# Redesigning a nanobody against the PLAT domain of pancreatic lipase-related protein 2

The target is the PLAT domain of human pancreatic lipase-related protein 2.

Target sequence: WRYKISVTLSGKEKVNGYIRIALYGSNENSKQYEIFKGSLKPDASHTCAIDVDFNVGKIQKVKFLWNKRGINLSEPKLGASQITVQSGEDGTEYNFCSSDTVEENVLQSLYPC

Starting nanobody, numbered sequentially along the chain: QVQLQESGGGLVQPGGSLRLSCAASGFTFSSIDMYWVRQAPEKGLEWVSTISYKGGYIYYKDSVKGRFTVSRDNAKNTLYLQMNSLKPEDAAQYYCAKDSDSFEDPWLNEKSRGQGTQVTVSS

Folding the sequences together gives this model.
């Protein structure tokens, strides 16, 4: 089952790192997937397709994680202001929103908006 | 030390009702999403219901929607599952689980769920 994921980042400063997401649904939850690795810029969007071995069902929430890579002397906070998920099977589009930013390695849960 | 204790299970006839409770301690209950899951004999754990930390987002497995109601009382650190119109296929050990700080399914970690309460449905 293919899902198209778009993540819009939030925060105050760019950081080199990666972002990971997992889908939480009515049938079964996905494993984590790396969506993007590189320069994580506030207000930038990153799109990735993921292949899940099963139908997640109706997507109820998304968990988002980011980690820095390399040397970052500051303690930046980033978040996902919006995550969109489109099911490749029927084209259903889900939107998830949050106003939070978090330190690296702190899970953020996003709910429908 | 996370502690979750389920209660309220028992034997009920088809069409009957039960109310399960889950008493929580050792974590900030009001900041954590909670789950009900169940396990029938010789089967894996099956997700039943999710309730968000403030109670604003509530989800059910399709087979229980309309019959089960999840709720929480954050002042009492207690999660509830009202089960109405019980069917033989609802018979299982029921567990509450707290959300995980990792990507793994929260109920797969035995430290994130209680010991369970048995629900038996028979005539």
């Amino acid at each position: 089952w293919r899902y198209k994921i778009s993540v819009t980042l939030s925060g105050k400063e760019k950081v080199n790192g990666y972002i990971r997401i997992a889908l939480y649904g009515s049938n079964e939850n996905s494993k984590q997937y790396e969506i993007f690795k590189g320069s994580l810029k506030p207000d930038a969007s990153h799109t990735c397709a993921i292949d899940v071995d099963f139908n997640v069902g109706k997507i109820q929430k998304v968990k988002f994680l980011w980690n820095k890579r390399g040397i970052n002397l500051s303690e930046p906070k980033l978040g996902a202001s919006q995550i969109t998920v489109q099911s490749g099977e029927d084209g259903t589009e889900y939107n998830f929103c949050s106003s939070d930013t978090v330190e690296e390695n702190v899970l953020q849960s996003l709910y429908p908006c | 030390q996370v502690q979750l204790q389920e209660s309220g299970g028992g034997l009920v006839q088809p069409g009957g009702s039960l109310r399960l409770s889950c008493a929580a301690s050792g974590f900030t209950f009001s900041s954590i999403d909670m789950y009900w899951v169940r396990q029938a004999p010789e089967k894996g754990l099956e997700w039943v219901s999710t309730i968000s930390y403030k109670g604003g987002y509530i989800y059910y497995k399709d087979s229980v929607k309309g019959r089960f109601t999840v709720s929480r009382d954050n002042a009492k650190n207690t999660l509830y599952l009202q089960m109405n119109s019980l069917k033989p296929e609802d018979a299982a050990q029921y567990y509450c689980a707290k959300d995980s700080d990792s990507f793994e399914d929260p109920w797969l970690n035995e430290k994130s769920r209680g010991q369970g309460t048995q629900v038996t449905v028979s005539s």

All structures and binding effects described here are computed predictions, not laboratory measurements.

1. Is Trp107Thr, in the binder's CDR3 loop, an upgrade over the starting design? No, it is a predicted downgrade. Trp107 only grazes the target's Asn29, yet with threonine there the binder cannot be placed reliably on the target. So light a contact does not explain the loss, though the large ring may help support the loop. The starting sequence remains the working design.

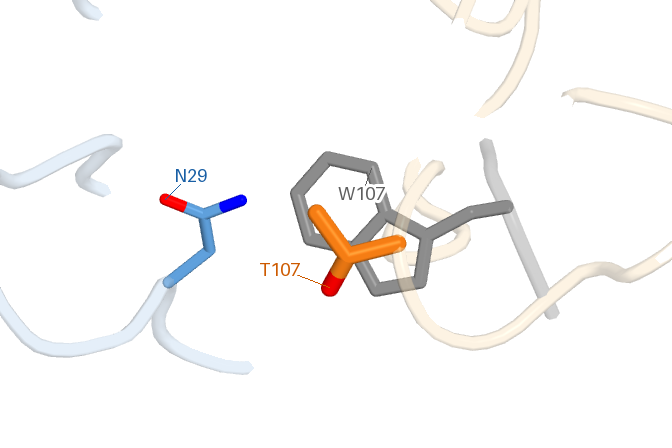
Trp107Thr beside the target's Asn29, with the old side chain in gray, the new one in orange and the target in blue. In every panel, a dashed line is a polar contact in that particular model; a bond that most other predictions lack is treated as absent in the text.

2. Does Asp101Phe, also in the binder's CDR3, damage binding? It does; predicted binding suffers. The aspartate makes only glancing contact with the target's Leu107. A phenylalanine might seem a good partner for leucine, but the variant has no dependable binding position, perhaps because the loop cannot accommodate a bulky, oily group here. Asp101 stays.

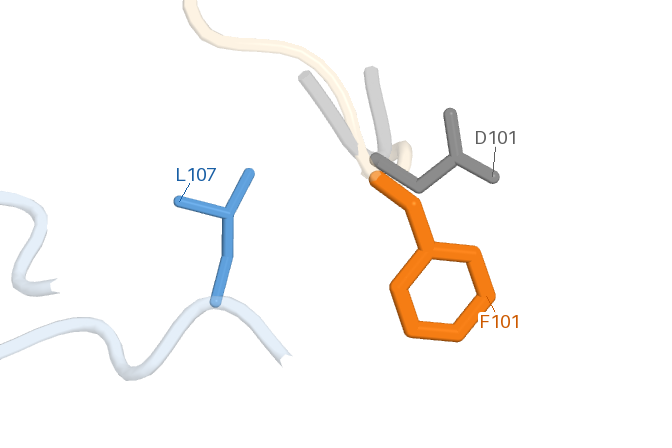
Asp101Phe, shown with the target's Leu107.

3. Would you expect Asp99Trp, in CDR3, to loosen the binder's hold? Yes, the modelled hold loosens. Asp99 forms salt bridges with the target's Lys61 and Lys63, whose positive side chains project from the same strand. Tryptophan removes the complementary charge and adds bulk, either of which could explain why no convincing complex emerges. The change is dropped.

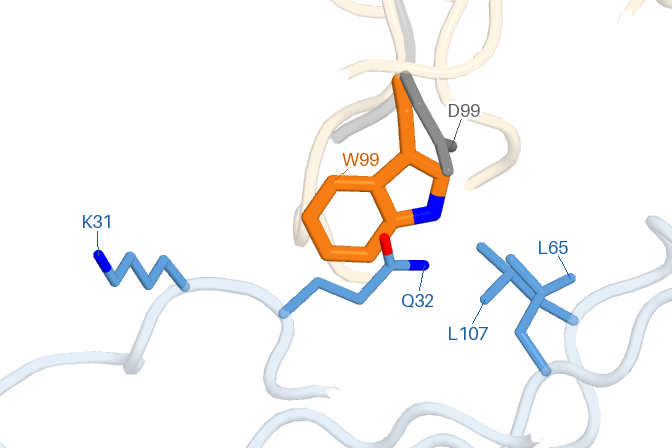
Asp99Trp, with the old binder laid onto the new pose and the target's Lys31, Gln32, Leu65 and Leu107 drawn.

4. Is Asp105Ser, in the binder's CDR3, an upgrade over the working design? No, it is predicted to be a sideways move. Serine keeps the hydrogen bond that aspartate makes to the target's Asn29, so that bond appears not to need a charge. Elsewhere, the binder's Asp62 gains a salt bridge with the target's Lys58, without a net benefit. The working design is unchanged.

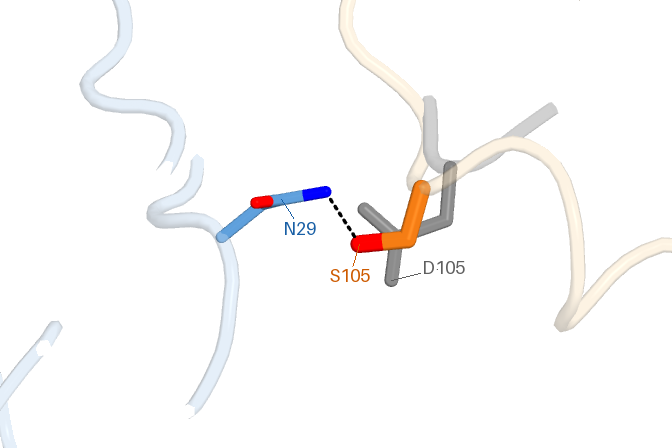
Asp105Ser, shown with the target's Asn29.

5. Does Leu108Arg, toward the end of the binder's CDR3, harm binding? It doesn't; predicted binding improves slightly. Neither leucine nor arginine makes a consistent contact with the target here. The only new encounter brings the binder's Lys65 near the target's Lys58, a pairing of like charges, so the contacts do not account for the gain. Arg108 joins the working design.

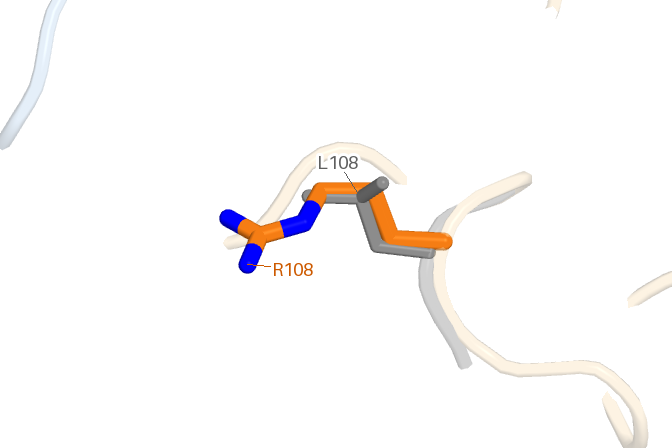
Leu108Arg, with no target residue close enough to draw.

6. Should Asp101Pro, in CDR3, weaken the binder's grip? Yes, the computed grip is weaker. Aspartate's faint contact with the target's Leu107 gives way to a complex too uncertain to interpret. Proline restricts the backbone and removes its amide hydrogen. Since phenylalanine also does poorly here, Asp101 may matter more for the loop's shape or polarity than for what it touches, and it is retained.

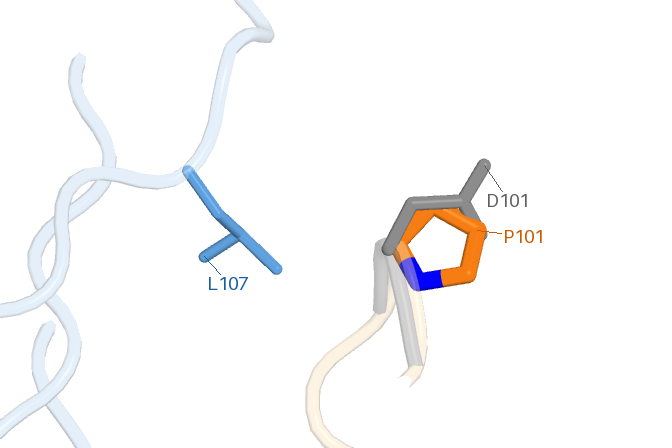
Asp101Pro, shown with the target's Leu107.

7. Is Phe103Tyr, in the middle of the binder's CDR3, a step up? No, the prediction is a step down. Phe103 nestles among the target's Arg20, Ile21, Ala22, Gln32, Lys63, Leu65 and Leu107, while its backbone hydrogen-bonds to the target's Tyr24. Tyrosine adds just a hydroxyl, yet the binder no longer docks convincingly. This snug, largely nonpolar site probably lacks room or a bonding partner for the extra group. Phe103 stays.

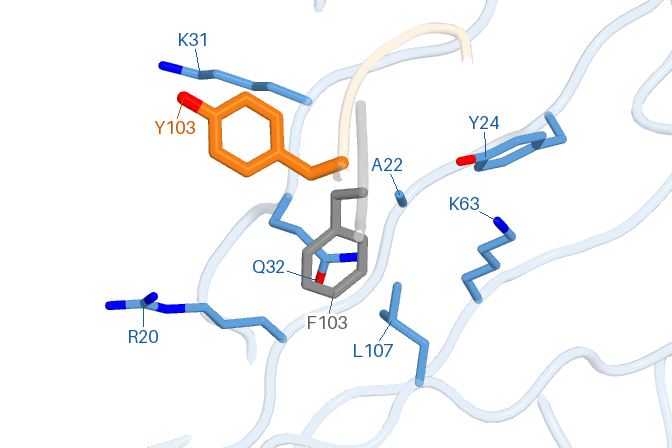
Phe103Tyr among the target's Arg20, Ala22, Tyr24, Lys31, Gln32, Lys63 and Leu107.

8. Does Tyr35Glu, in the binder's CDR1, damage binding? It does; predicted binding suffers badly. Tyr35 hydrogen-bonds to the target's Lys61. Glutamate could in principle turn that into a salt bridge, but the variant yields no trustworthy arrangement of the two proteins. A favorable charge apparently cannot replace the reach and rigid bulk of the tyrosine, which is kept.

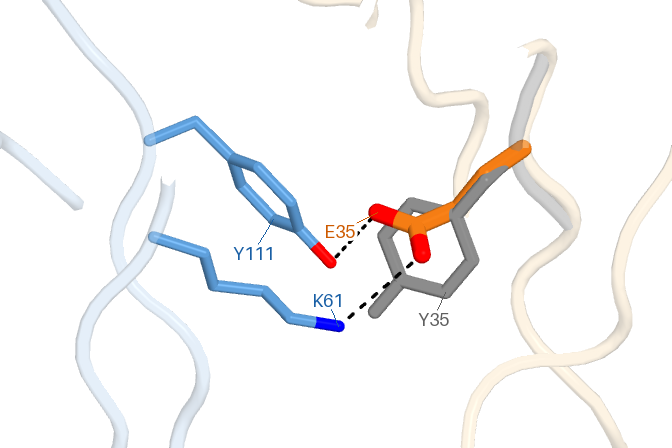
Tyr35Glu, with the old binder laid onto the new pose and the target's Lys61 and Tyr111 drawn.

9. Would you expect Ser52Met, in CDR2, to loosen the binder's hold? No, it is predicted to tighten it. Serine rests against only the target's Tyr111, whereas methionine also reaches Gln60 and Lys61. The binder's Asp33 and Lys54 settle against Tyr111 too, although its Tyr59 loses a hydrogen bond to the backbone of Gln60. A long, flexible, nonpolar side chain seems to fill space that serine leaves open. Met52 is carried forward alongside Arg108.

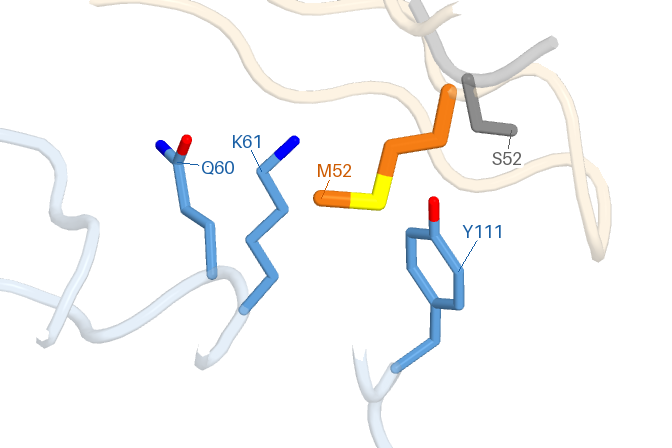
Ser52Met, shown with the target's Gln60, Lys61 and Tyr111.

10. Is Asp33Ile, in the binder's CDR1, an upgrade? No, it is a large predicted downgrade. Asp33 forms a salt bridge with the target's Lys61, and both hydrogen-bonds to and leans against the target's Tyr111. Isoleucine is of broadly similar size but can make neither polar interaction, which likely explains why the binder's placement becomes uncertain. Asp33 remains.

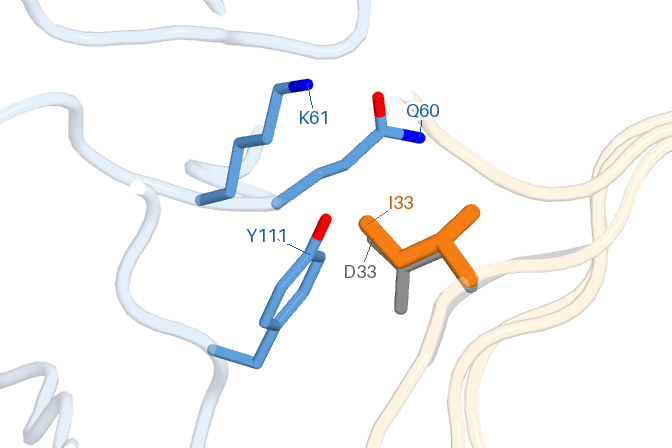
Asp33Ile, with the old binder laid onto the new pose and the target's Gln60, Lys61 and Tyr111 drawn.

11. Does Met52Tyr, in the binder's CDR2, hurt binding? It does; modelled binding is worse. Tyrosine still lies against the target's Lys61 and Tyr111 but gives up methionine's contact with Gln60. The binder's framework residue Trp47 also loses touch with the target's Ser26. The rigid ring may fit the space less well and shift the binder a little. The working design keeps methionine.

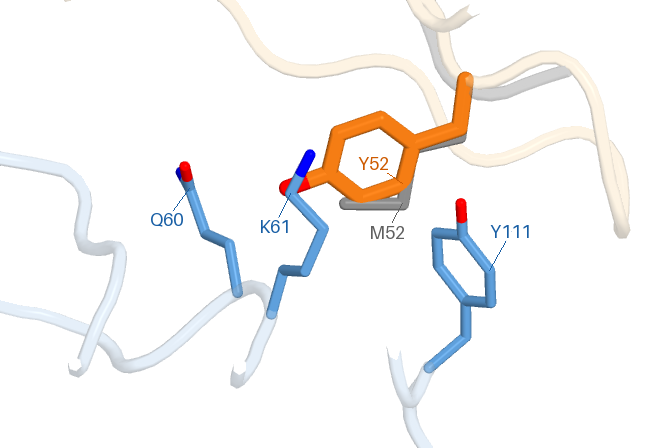
Met52Tyr, shown with the target's Gln60, Lys61 and Tyr111.

12. Would Met52Val, at the same position, loosen the binder's hold? Yes, the predicted hold loosens greatly. Where methionine spans the target's Gln60, Lys61 and Tyr111, valine leaves no credible bound arrangement, so being nonpolar is evidently not enough. Shortness cannot be the whole story either, because the binder does dock with serine here. Valine's branch next to the backbone may crowd its neighbors without supplying methionine's reach. Met52 stays.

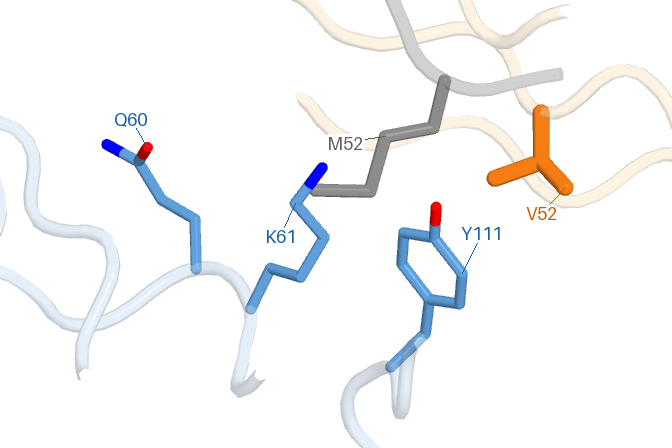
Met52Val, shown with the target's Gln60, Lys61 and Tyr111.

13. Is Tyr35Gln, in the binder's CDR1, an improvement on the working design? No, it is computed to be far worse. Glutamine could in principle take over tyrosine's hydrogen bond to the target's Lys61, but the variant has no well-defined place on the target. With both glutamate and glutamine faring badly, the likely problem is loss of the aromatic ring and the hydroxyl it positions. Tyr35 is retained.

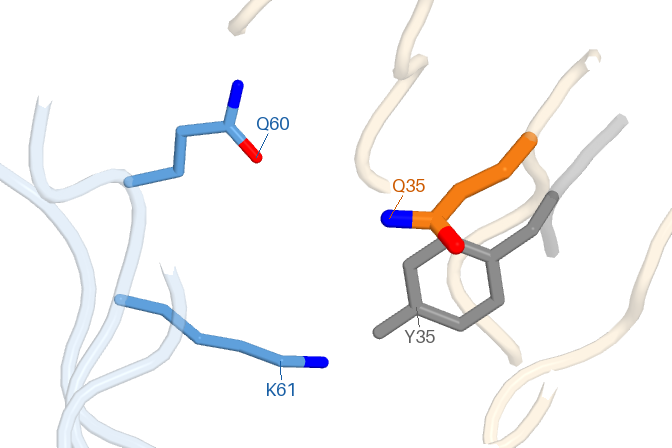
Tyr35Gln, shown with the target's Gln60 and Lys61.

14. Does Asp105Ser damage binding now that the binder carries Met52 and Arg108? It doesn't; predicted binding improves greatly. Aspartate hydrogen-bonds to the target's Asn29 and presses against it, while serine only brushes it. The gains lie elsewhere in CDR3: the backbone of Phe103 now hydrogen-bonds to Asn29, Pro106 meets the target's Tyr24, and Arg108 lies against the target's Glu28. A smaller, neutral residue may let the loop settle closer to that acidic side chain. The same change makes little difference in variant 4, so its benefit appears to depend on Arg108, Met52 or both. Ser105 enters the working design.

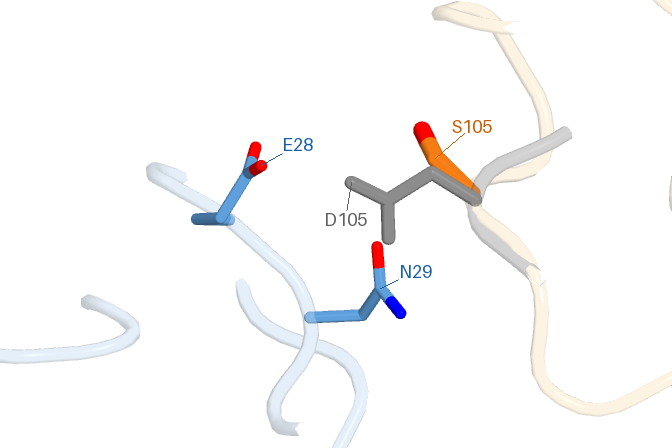
Asp105Ser, shown with the target's Glu28 and Asn29.

15. Would you expect Ile32Leu, in CDR1, to loosen the binder's hold? No, the predicted hold is about the same. Neither of these similar side chains stays in contact with the target. Elsewhere, the binder's Met52 trades contact with the target's Lys61 for Pro112, and the binder's Asp62 gains a salt bridge with the target's Lys58. These shifts bring no clear advantage, and Ile32 is kept.

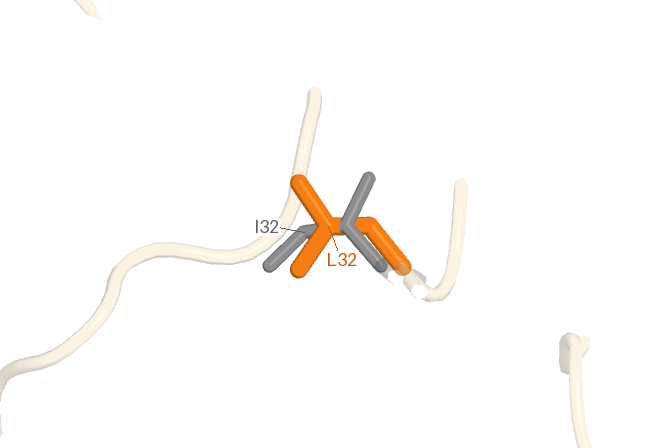
Ile32Leu, with no target residue close enough to draw.

The best design is variant 14, which combines Ser52Met, Asp105Ser and Leu108Arg. It is predicted to bind far better than the starting nanobody, though confidence in its modelled interface is only moderate.

Final sequence: QVQLQESGGGLVQPGGSLRLSCAASGFTFSSIDMYWVRQAPEKGLEWVSTIMYKGGYIYYKDSVKGRFTVSRDNAKNTLYLQMNSLKPEDAAQYYCAKDSDSFESPWRNEKSRGQGTQVTVSS

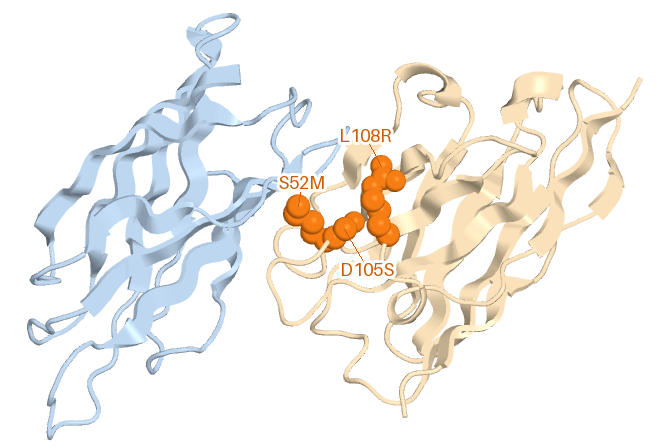
The whole final complex, with the target in pale blue, the binder in pale orange and the side chains that differ from the start as orange spheres.

What does this target want from a binder? The predictions favor acidic and polar partners for its Lys61 and Lys63. On the binder, Asp33 pairs with Lys61, Asp99 pairs with both lysines, and Tyr35 offers Lys61 a hydrogen bond from an aromatic side chain. They also favor closely fitted nonpolar groups: the binder's Phe103 in the site around the target's Ile21, Ala22, Leu65 and Leu107, and its flexible Met52 across the target's Gln60, Lys61 and Tyr111. Beside the target loop bearing Glu28 and Asn29, the preferred binder has a small, neutral Ser105 along with Arg108, which forms a salt bridge with Glu28 in the final model.

The predictions argue against nonpolar replacements for the binder's Asp33 and Asp99, glutamate or glutamine at position 35, an added hydroxyl at 103, and valine or tyrosine in place of Met52. They also favor keeping the binder's Asp101 and Trp107, however little these touch the target. Ser105 is favored in the design that already has Met52 and Arg108, so those residues are best kept together.